The target is a TfuA-like core domain-containing protein from Bradyrhizobium: MNRPDAAAPIADPVASPRMIVFAGPSITESEMRKHAVATYAAPVRRGDLADLDDYDTVVIVDGEFGQSLSVSPKEILGLLARGKTVIGASSMGALRASELDRSGMLGIGWVYDYFRRSVVRRDADVALVYSPFDMKPITVPMVDLEYWMEGASRAGLISRPDRARLLKAGRSIFFADRTPDRLMEALHRAVGASMLKTLLAFSDGVVPDVKSRDAVEAVRFGASRSARARDQG

The starting binder is a 119-residue nanobody: DVQLVESGGGLVQAGGSLRLSCAASGFTVGSFAMYWGRQAPGKGREWVSGIISGAGTIAYASSVKGRFTISRDNAKNTLYLQMNNLKPEDTALYYCAKLLSSYEGRSYWGQGTQVTVSS

Predicted starting complex, target first:
């Protein structure tokens, strides 16, 4: 039987995925697999981009910000020069995309837009402490607070002076100390119990996790690009 | 080389107490954030407690607050977890770990120490 145009069996994702995702606290492997067939790799470090010939699409979500360990713009430009699709979101990826989007890197999500509109791009705004056991955040990054306050402001729930007080309260806590409990205490001192209750009701009782939201979006976008490339090849 | 060796686990009746130790080598525990986590049979790993900053901020998972106390002894380079009022659901393999953060992405943990709480 000759069926040259019959659909081939889908390749085993473990054997040969064409997309790689560098992540950690922003999206777990199990969550990524709900949205895409891809290789899951640890937060990106300098040198990790050297040997990606097997991948058409590279999604950078999480990475290390230490000076000697951080992935450089030059490494990303090298991937772009080799024709790779490079997508950034959430954390290191969002910062790099805000620096390199005019050179062809694709920025996805709210954190990317935040860095694009910021006068000063602070890597500390995405910094957090997270669990080595389940990769879950233990502290709240400033971008979660910024996202939350922007939403509340646009919904008419806080004034510009209130937003400024709330952001200052969160930013005064060193990133490694910004647990949810310490954050709530500082916000309570800044604006009082009634306003804090209103803000929590707006966000369904939790601080929003914008890095996770953006990571899912970036993974879905990368998967749709990878599927189209296979269909056209 | 970074090494973490957990000890102090065992079999204990519900309501009892245990103290876990984590002896560290290759780094100074007082200079880094340090954690305890656990994995119960058939479940994923979960975070239990941490000393999460140089300022000494301590955090606990809600399931252990008020029952467990994390501490460290810098002279002995050792992290501790005092576990009181133990419950059968605390049965797990317990690990200590060096902190992961946006500025330090490598984690280290050992083989773990088994805690079994009988009813």
């Amino acid at each position: 039987m000759n069926r040259p145009d019959a659909a081939a069996p889908i390749a085993d994702p473990v054997a040969s995925p064409r997309m790689i995702v560098f992540a950690g606290p922003s999206i777990t492997e199990s969550e990524m697999r709900k949205h895409a067939v891809a290789t899951y790799a640890a937060p990106v470090r300098r040198g990790d981009l050297a040997d990606l010939d097997d991948y058409d699409t590279v999604v950078i979500v999480d990475g290390e910000f230490g000076q000697s360990l951080s992935v450089s713009p030059k490494e990303i430009l090298g991937l772009l020069a080799r024709g790779k699709t490079v997508i950034g979101a959430s954390s290191m990826g969002a910062l790099r995309a805000s620096e390199l989007d005019r050179s062809g890197m694709l920025g996805i999500g709210w954190v990317y837009d935040y860095f694009r509109r910021s006068v000063v791009r602070r890597d500390a705004d995405v910094a957090l402490v997270y669990s080595p056991f389940d990769m879950k955040p233990i502290t709240v990054p400033m971008v979660d607070l910024e996202y939350w306050m922007e939403g509340a402001s646009r919904a008419g729930l806080i004034s510009r002076p209130d937003r400024a007080r709330l952001l200052k309260a969160g930013r005064s806590i060193f990133f490694a100390d910004r647990t949810p409990d310490r954050l709530m205490e500082a916000l309570h001192r800044a604006v009082g119990a009634s306003m804090l209750k209103t803000l929590l009701a707006f966000s369904d009782g939790v601080v929003p996790d914008v890095k996770s939201r953006d990571a899912v979006e970036a993974v879905r976008f990368g998967a749709s690009r990878s599927a189209r490339a296979r269909d056209q090849g | 080389d970074v090494q973490l060796v957990e000890s102090g686990g065992g079999l204990v009746q519900a309501g009892g107490s245990l103290r876990l130790s984590c002896a560290a080598s290759g780094f100074t525990v007082g200079s880094f954030a340090m954690y305890w986590g656990r994995q119960a049979p058939g479940k994923g790993r979960e975070w239990v407690s941490g000393i999460i900053s140089g300022a000494g901020t301590i955090a606990y998972a809600s399931s252990v607050k008020g029952r467990f106390t994390i501490s460290r002894d810098n002279a002995k380079n050792t992290l501790y977890l005092q576990m009181n009022n133990l419950k059968p659901e605390d049965t797990a393999l317990y690990y200590c770990a060096k902190l992961l953060s946006s500025y330090e992405g490598r984690s280290y943990w050992g083989q773990g120490t088994q805690v079994t709480v009988s009813s």

The site centres on a target loop running from L128 to I138, flanked by F65 and the helical residues D123 and F175 to D177. Both chains are numbered sequentially, without an antibody scheme. All structures and binding effects here are computed predictions, not laboratory measurements. Each trial makes one substitution in the working design, the best binder so far, and only improvements are carried forward.

Trial 1 makes G105H in CDR3, where glycine grazes target E64 and Y130. If the binder takes on this histidine, its predicted engagement is impaired. H105 lies against target P43, E64 and Y130 and hydrogen-bonds to Y130 and the G63 backbone. Accommodating the ring may cost more than these contacts return.

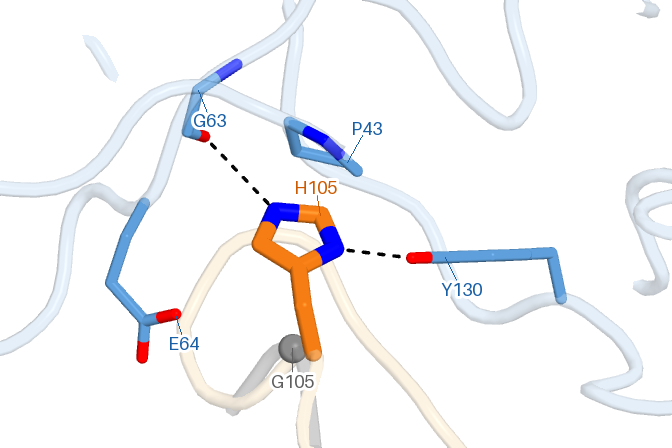
G105H beside target P43, G63, E64 and Y130, with the old side chain gray, the new one orange and target residues blue. These views use one predicted model apiece and draw its polar contacts as dashes; a bond that most other predictions lack is treated as absent in the text.

Trial 2 makes S102F in CDR3, where serine touches target A127 and pairs its backbone with those of F65 and L128. With phenylalanine present, the binder's hold is expected to stay about the same. F102 gives up those bonds and meets target V129 and F175, so new nonpolar contact may offset the loss.

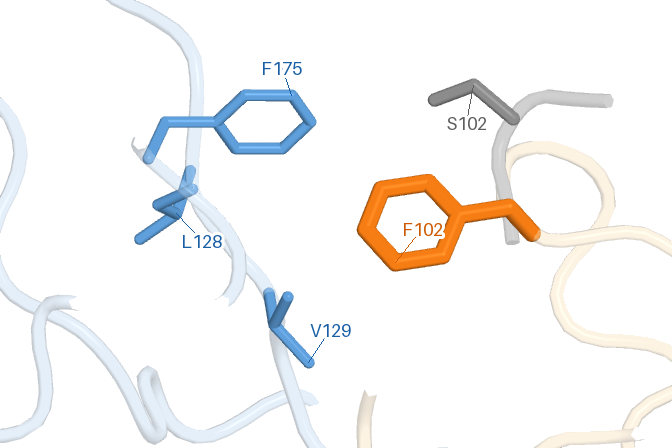
S102F near target L128, V129 and F175, with the old binder overlaid on the new pose.

Trial 3 makes A55Y in CDR2, at the fringe of target D177. Compared with the working design, the variant is predicted to bind worse. Tyrosine also only skims D177, and the contacts do not explain the decline.

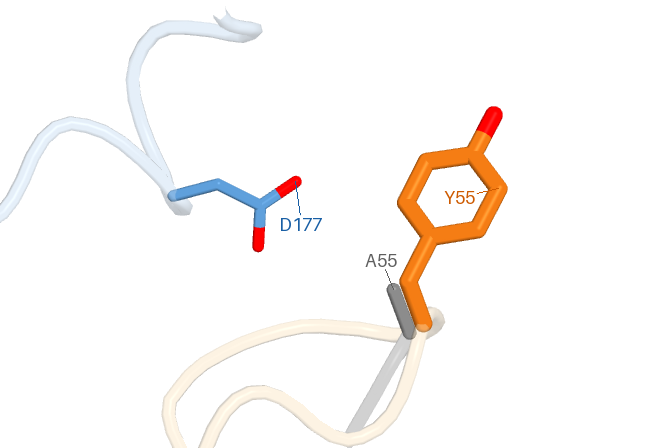
A55Y beside target D177.

Trial 4 makes Y35E in CDR1, replacing a ring that rests on target P132 and I138. With glutamate built in, the target is expected to find the binder a tighter partner. E35 hydrogen-bonds to target S131 and touches F133, while binder I52 and L99 gain contacts. The smaller polar side chain may let the loop settle closer. Y35E is kept.

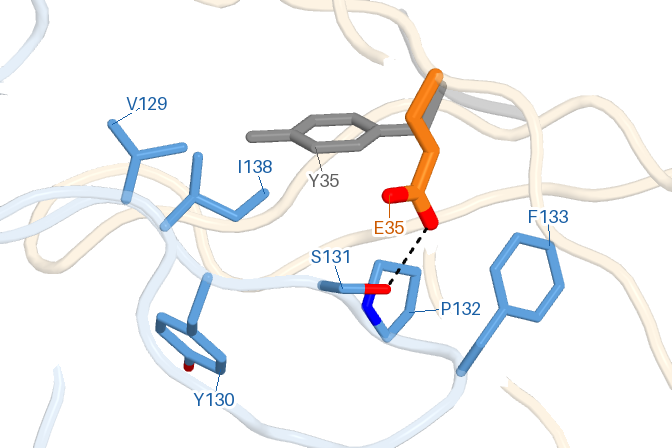
Y35E beside target V129 to F133 and I138.

Trial 5 makes Y103I in CDR3, where tyrosine sits among target F65, D123, A127 and F175 and hydrogen-bonds to D123. Swapping in isoleucine leaves a far weaker predicted binder. I103 retains A127 and F175 and adds a backbone bond to target G66, but loses F65 and D123. It probably lacks the reach to span this pocket.

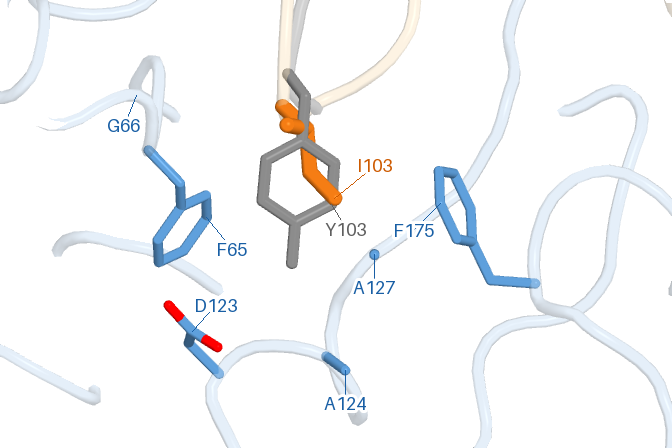
Y103I among target F65, G66, D123, A127 and F175.

Trial 6 makes A97I in CDR3, where alanine contacts target F133. If the binder takes on isoleucine, its modelled engagement is severely impaired. I97 still meets F133, but binder E35 and W47 lose packing against target S131, and W47 leaves target I138. The branched side chain may wedge the surfaces apart.

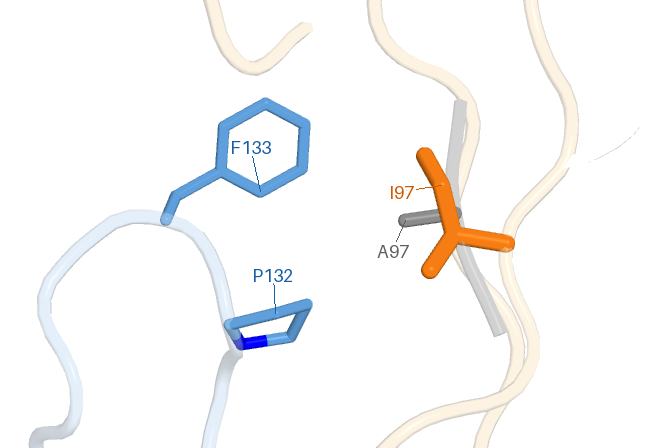
A97I beside target P132 and F133.

Trial 7 makes L99W in CDR3, where leucine lies against target V129, S131 and I138. With tryptophan present, the predicted hold loosens greatly. W99 touches target V129 and A176, and binder E35 loses its contact with target S131. The large ring plausibly crowds the loop.

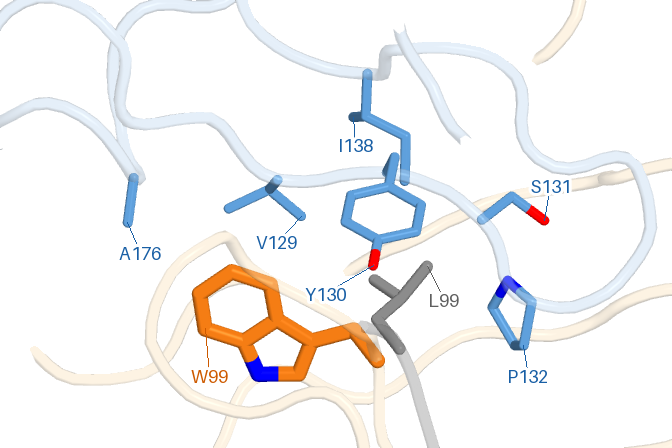
L99W near target V129, S131, I138 and A176.

Trial 8 makes A33G at a CDR1 position with no lasting target contact. Against the working design, the variant is predicted to bind better. Glycine makes no lasting contact either. Binder Y103 gains a backbone bond to target G66, while binder W47 and S53 lose some packing, so the benefit is presumably indirect. A33G joins Y35E in the working design.

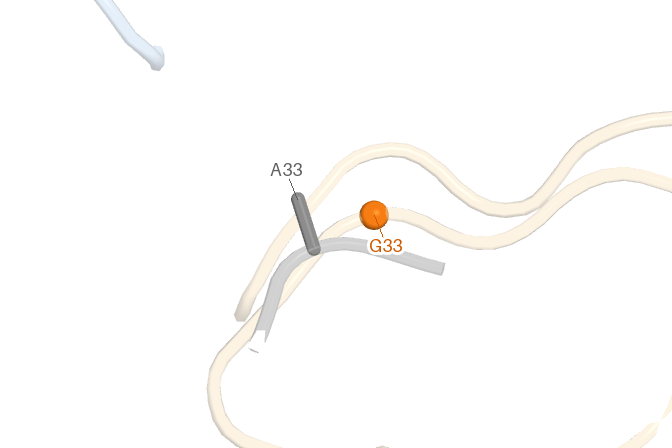
A33G, with no target residue close enough to draw.

Trial 9 makes R106F in CDR3, where arginine leans on target R45 despite their shared positive charge. With phenylalanine built in, the binder is expected to be a looser partner. F106 contacts target R45 and L69, but binder Y103 loses its bond to target G66. Any relief of repulsion may be outweighed by a shift in CDR3.

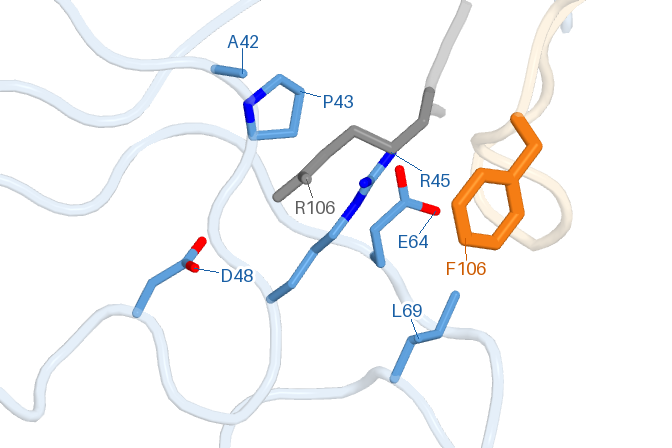
R106F near target R45, D48, E64 and L69.

Trial 10 makes Y103M, at a tyrosine now touching target F65, G66, D123, A127 and F175. Swapping in methionine leaves a much weaker binder in the model. M103 keeps only F65 and the backbone bond to G66. Together with Y103I, this suggests that the pocket needs tyrosine's broad ring, and that hydrophobicity alone is insufficient.

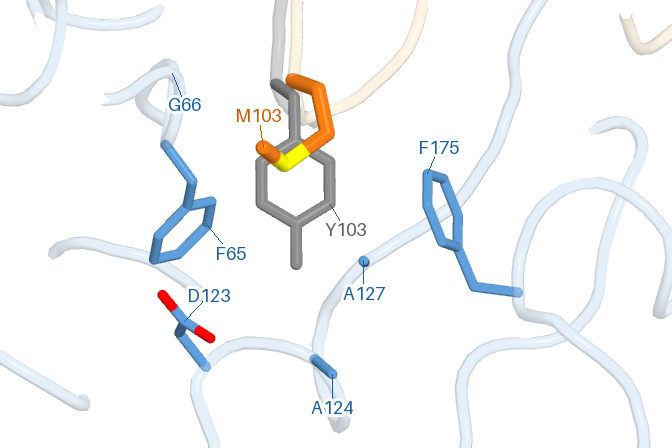
Y103M among target F65, G66, D123, A127 and F175.

Trial 11 makes L100F in CDR3, where leucine rests on target Y130 and P132 and shares a backbone bond with Y130. If the binder takes on phenylalanine, its engagement is predicted to suffer. F100 preserves these interactions and adds target M135. The contacts leave the decline unexplained, though a rigid ring may fit less comfortably.

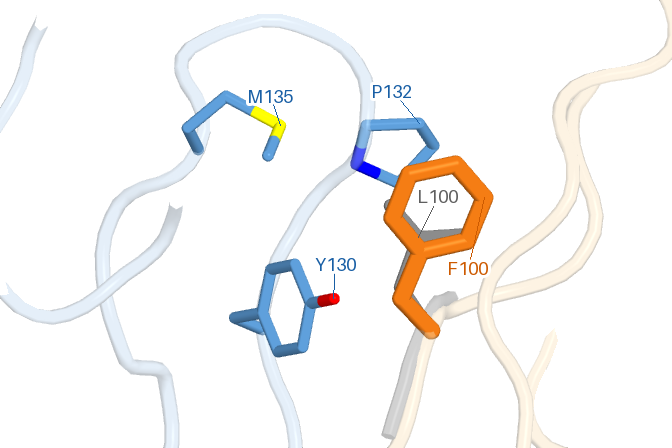
L100F beside target Y130, P132 and M135.

Trial 12 makes R106M, again replacing the arginine next to target R45. With methionine present, the computed hold loosens. M106 scarcely reaches that residue, and the bond from binder Y103 to target G66 again disappears. Both uncharged replacements suggest that arginine helps maintain the shape of CDR3.

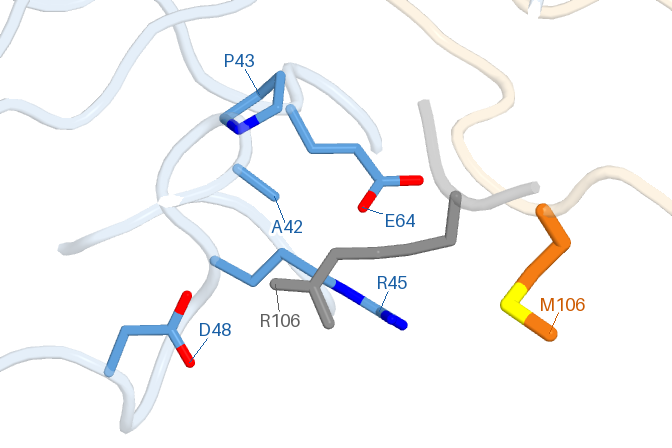
R106M near target R45, D48 and E64.

Trial 13 makes S101L in CDR3, where serine lightly brushes target L128, V129, Y130 and F175. Relative to the working design, predicted binding is far worse. L101 presses on F175, while binder S102 and Y103 lose their backbone bonds to target F65 and G66, respectively. The added bulk probably displaces these neighbours.

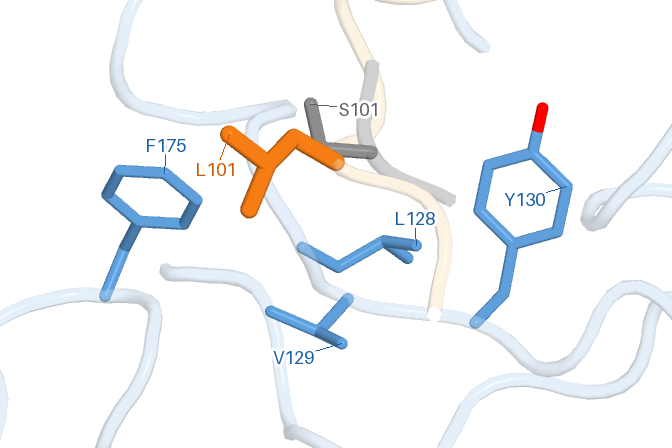
S101L beside target L128, V129, Y130 and F175.

Trial 14 makes L99G, removing a side chain that now contacts target V129 and I138. With glycine built in, the binder becomes a tighter partner in the model. G99 has no stable contact, but binder E35 reaches target P132 and binder W47 regains target S131 and I138. The hydrogen bonds from binder E35 to target S131 and from binder Y103 to target G66 lapse, so neither appears essential. Read alongside L99W, the result suggests that free space here helps the target loop seat. L99G is kept.

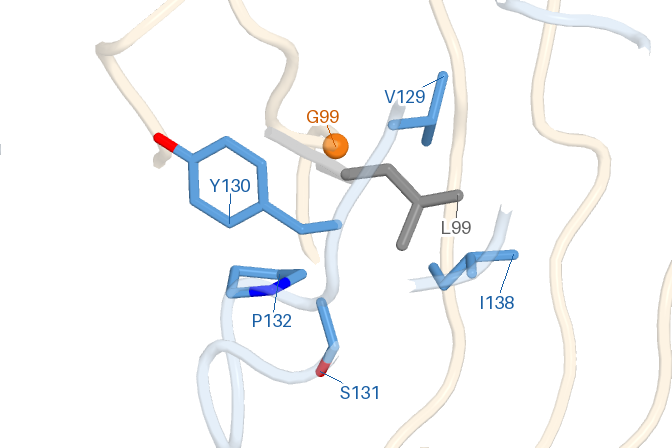
L99G beside target V129 to P132 and I138.

Trial 15 makes S101W, at a serine now nestled against target V129 and F175. Swapping in tryptophan is predicted to leave a far weaker binder. W101 adds target F174 and A176, but binder E35 and W47 both lose target F133. As with leucine, bulk here seems to disrupt contacts elsewhere.

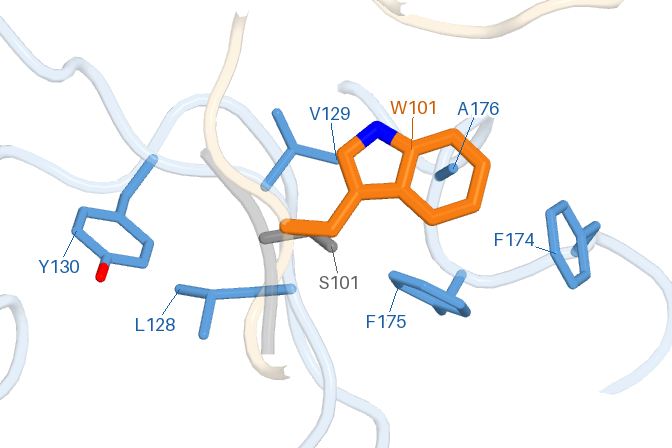
S101W near target V129, F174, F175 and A176.

Trial 16 makes L100R, at the leucine lying on target Y130 and P132. If the binder takes on arginine, its predicted engagement is roughly preserved, so leucine stays. R100 retains the packing and backbone bond, adds a hydrogen bond to Y130 and reaches target M135. Its flexible chain may stand in for leucine better than a ring does.

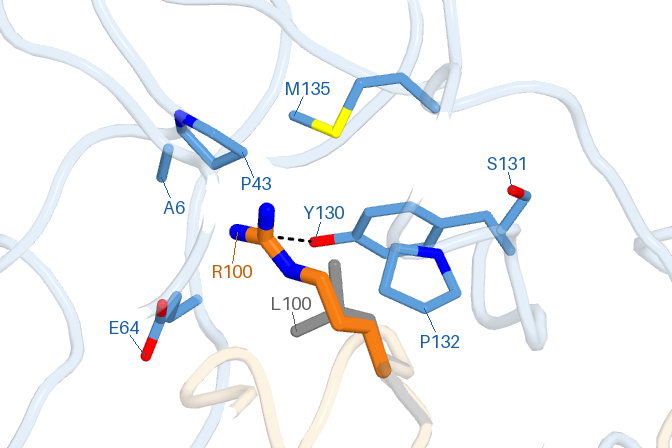
L100R near target E64, Y130, P132 and M135.

Trial 17 makes S102W, where serine still touches target A127 and bonds to the F65 and L128 backbones. With tryptophan present, the hold is expected to loosen sharply. W102 keeps the backbone pairing and spreads onto target D123, A124, V126 and F175. However, binder Y103 loses its hydrogen bond to D123, and binder E35 and W47 lose target F133. Unlike phenylalanine, which settles elsewhere, tryptophan may intrude on the pocket that Y103 occupies.

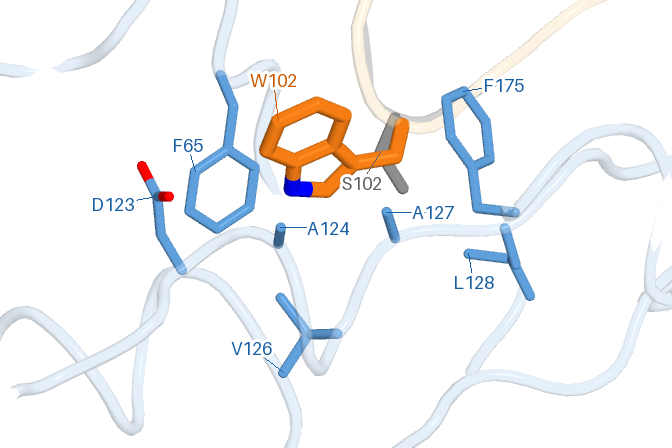
S102W among target F65, D123, A124, V126, A127, L128 and F175.

The best design overall carries A33G, Y35E and L99G, and is predicted to bind far better than the start, with a confidently modelled interface: DVQLVESGGGLVQAGGSLRLSCAASGFTVGSFGMEWGRQAPGKGREWVSGIISGAGTIAYASSVKGRFTISRDNAKNTLYLQMNNLKPEDTALYYCAKGLSSYEGRSYWGQGTQVTVSS

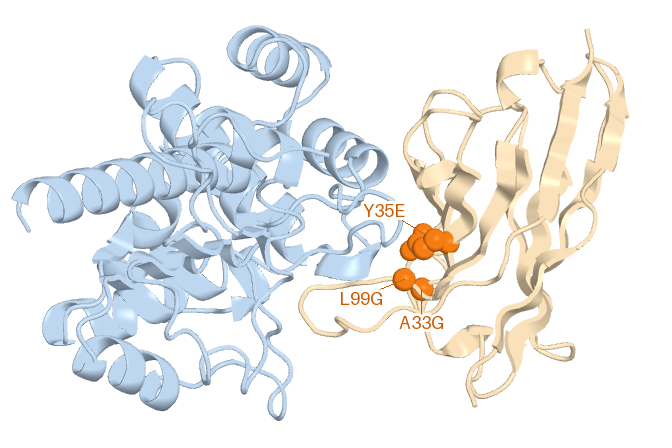
The final complex, with the target pale blue, the binder pale orange and the side chains that differ from the start as orange spheres.

The predictions favor a binder whose CDR3 backbone pairs with the target, through L100 to target Y130 and through S102 to target F65 and L128. Along this stretch of the binder they prefer leucine or flexible arginine at 100, small serine at 101, and tyrosine at 103 to fill the pocket between target F65, D123 and F175. Serine suits 102, although phenylalanine is tolerated.

Target S131, P132 and F133 appear to need room. The favored binder offers glutamate at 35, alanine at 97 and glycine at 99, with its framework R45, W47, Y95 and W109 surrounding target F133. Glycine at 33 seems to help indirectly. Binder S53, T57 and K65, untested here, supply polar contacts to target D177, R182 and D181.

The predictions disfavor added bulk at binder positions 55, 97, 99, 101 and 105, phenylalanine at 100, tryptophan at 102, nonaromatic replacements for Y103 and hydrophobic replacements for R106. Against this target, extra contacts from a larger side chain appear to matter less than letting the whole interface fit closely.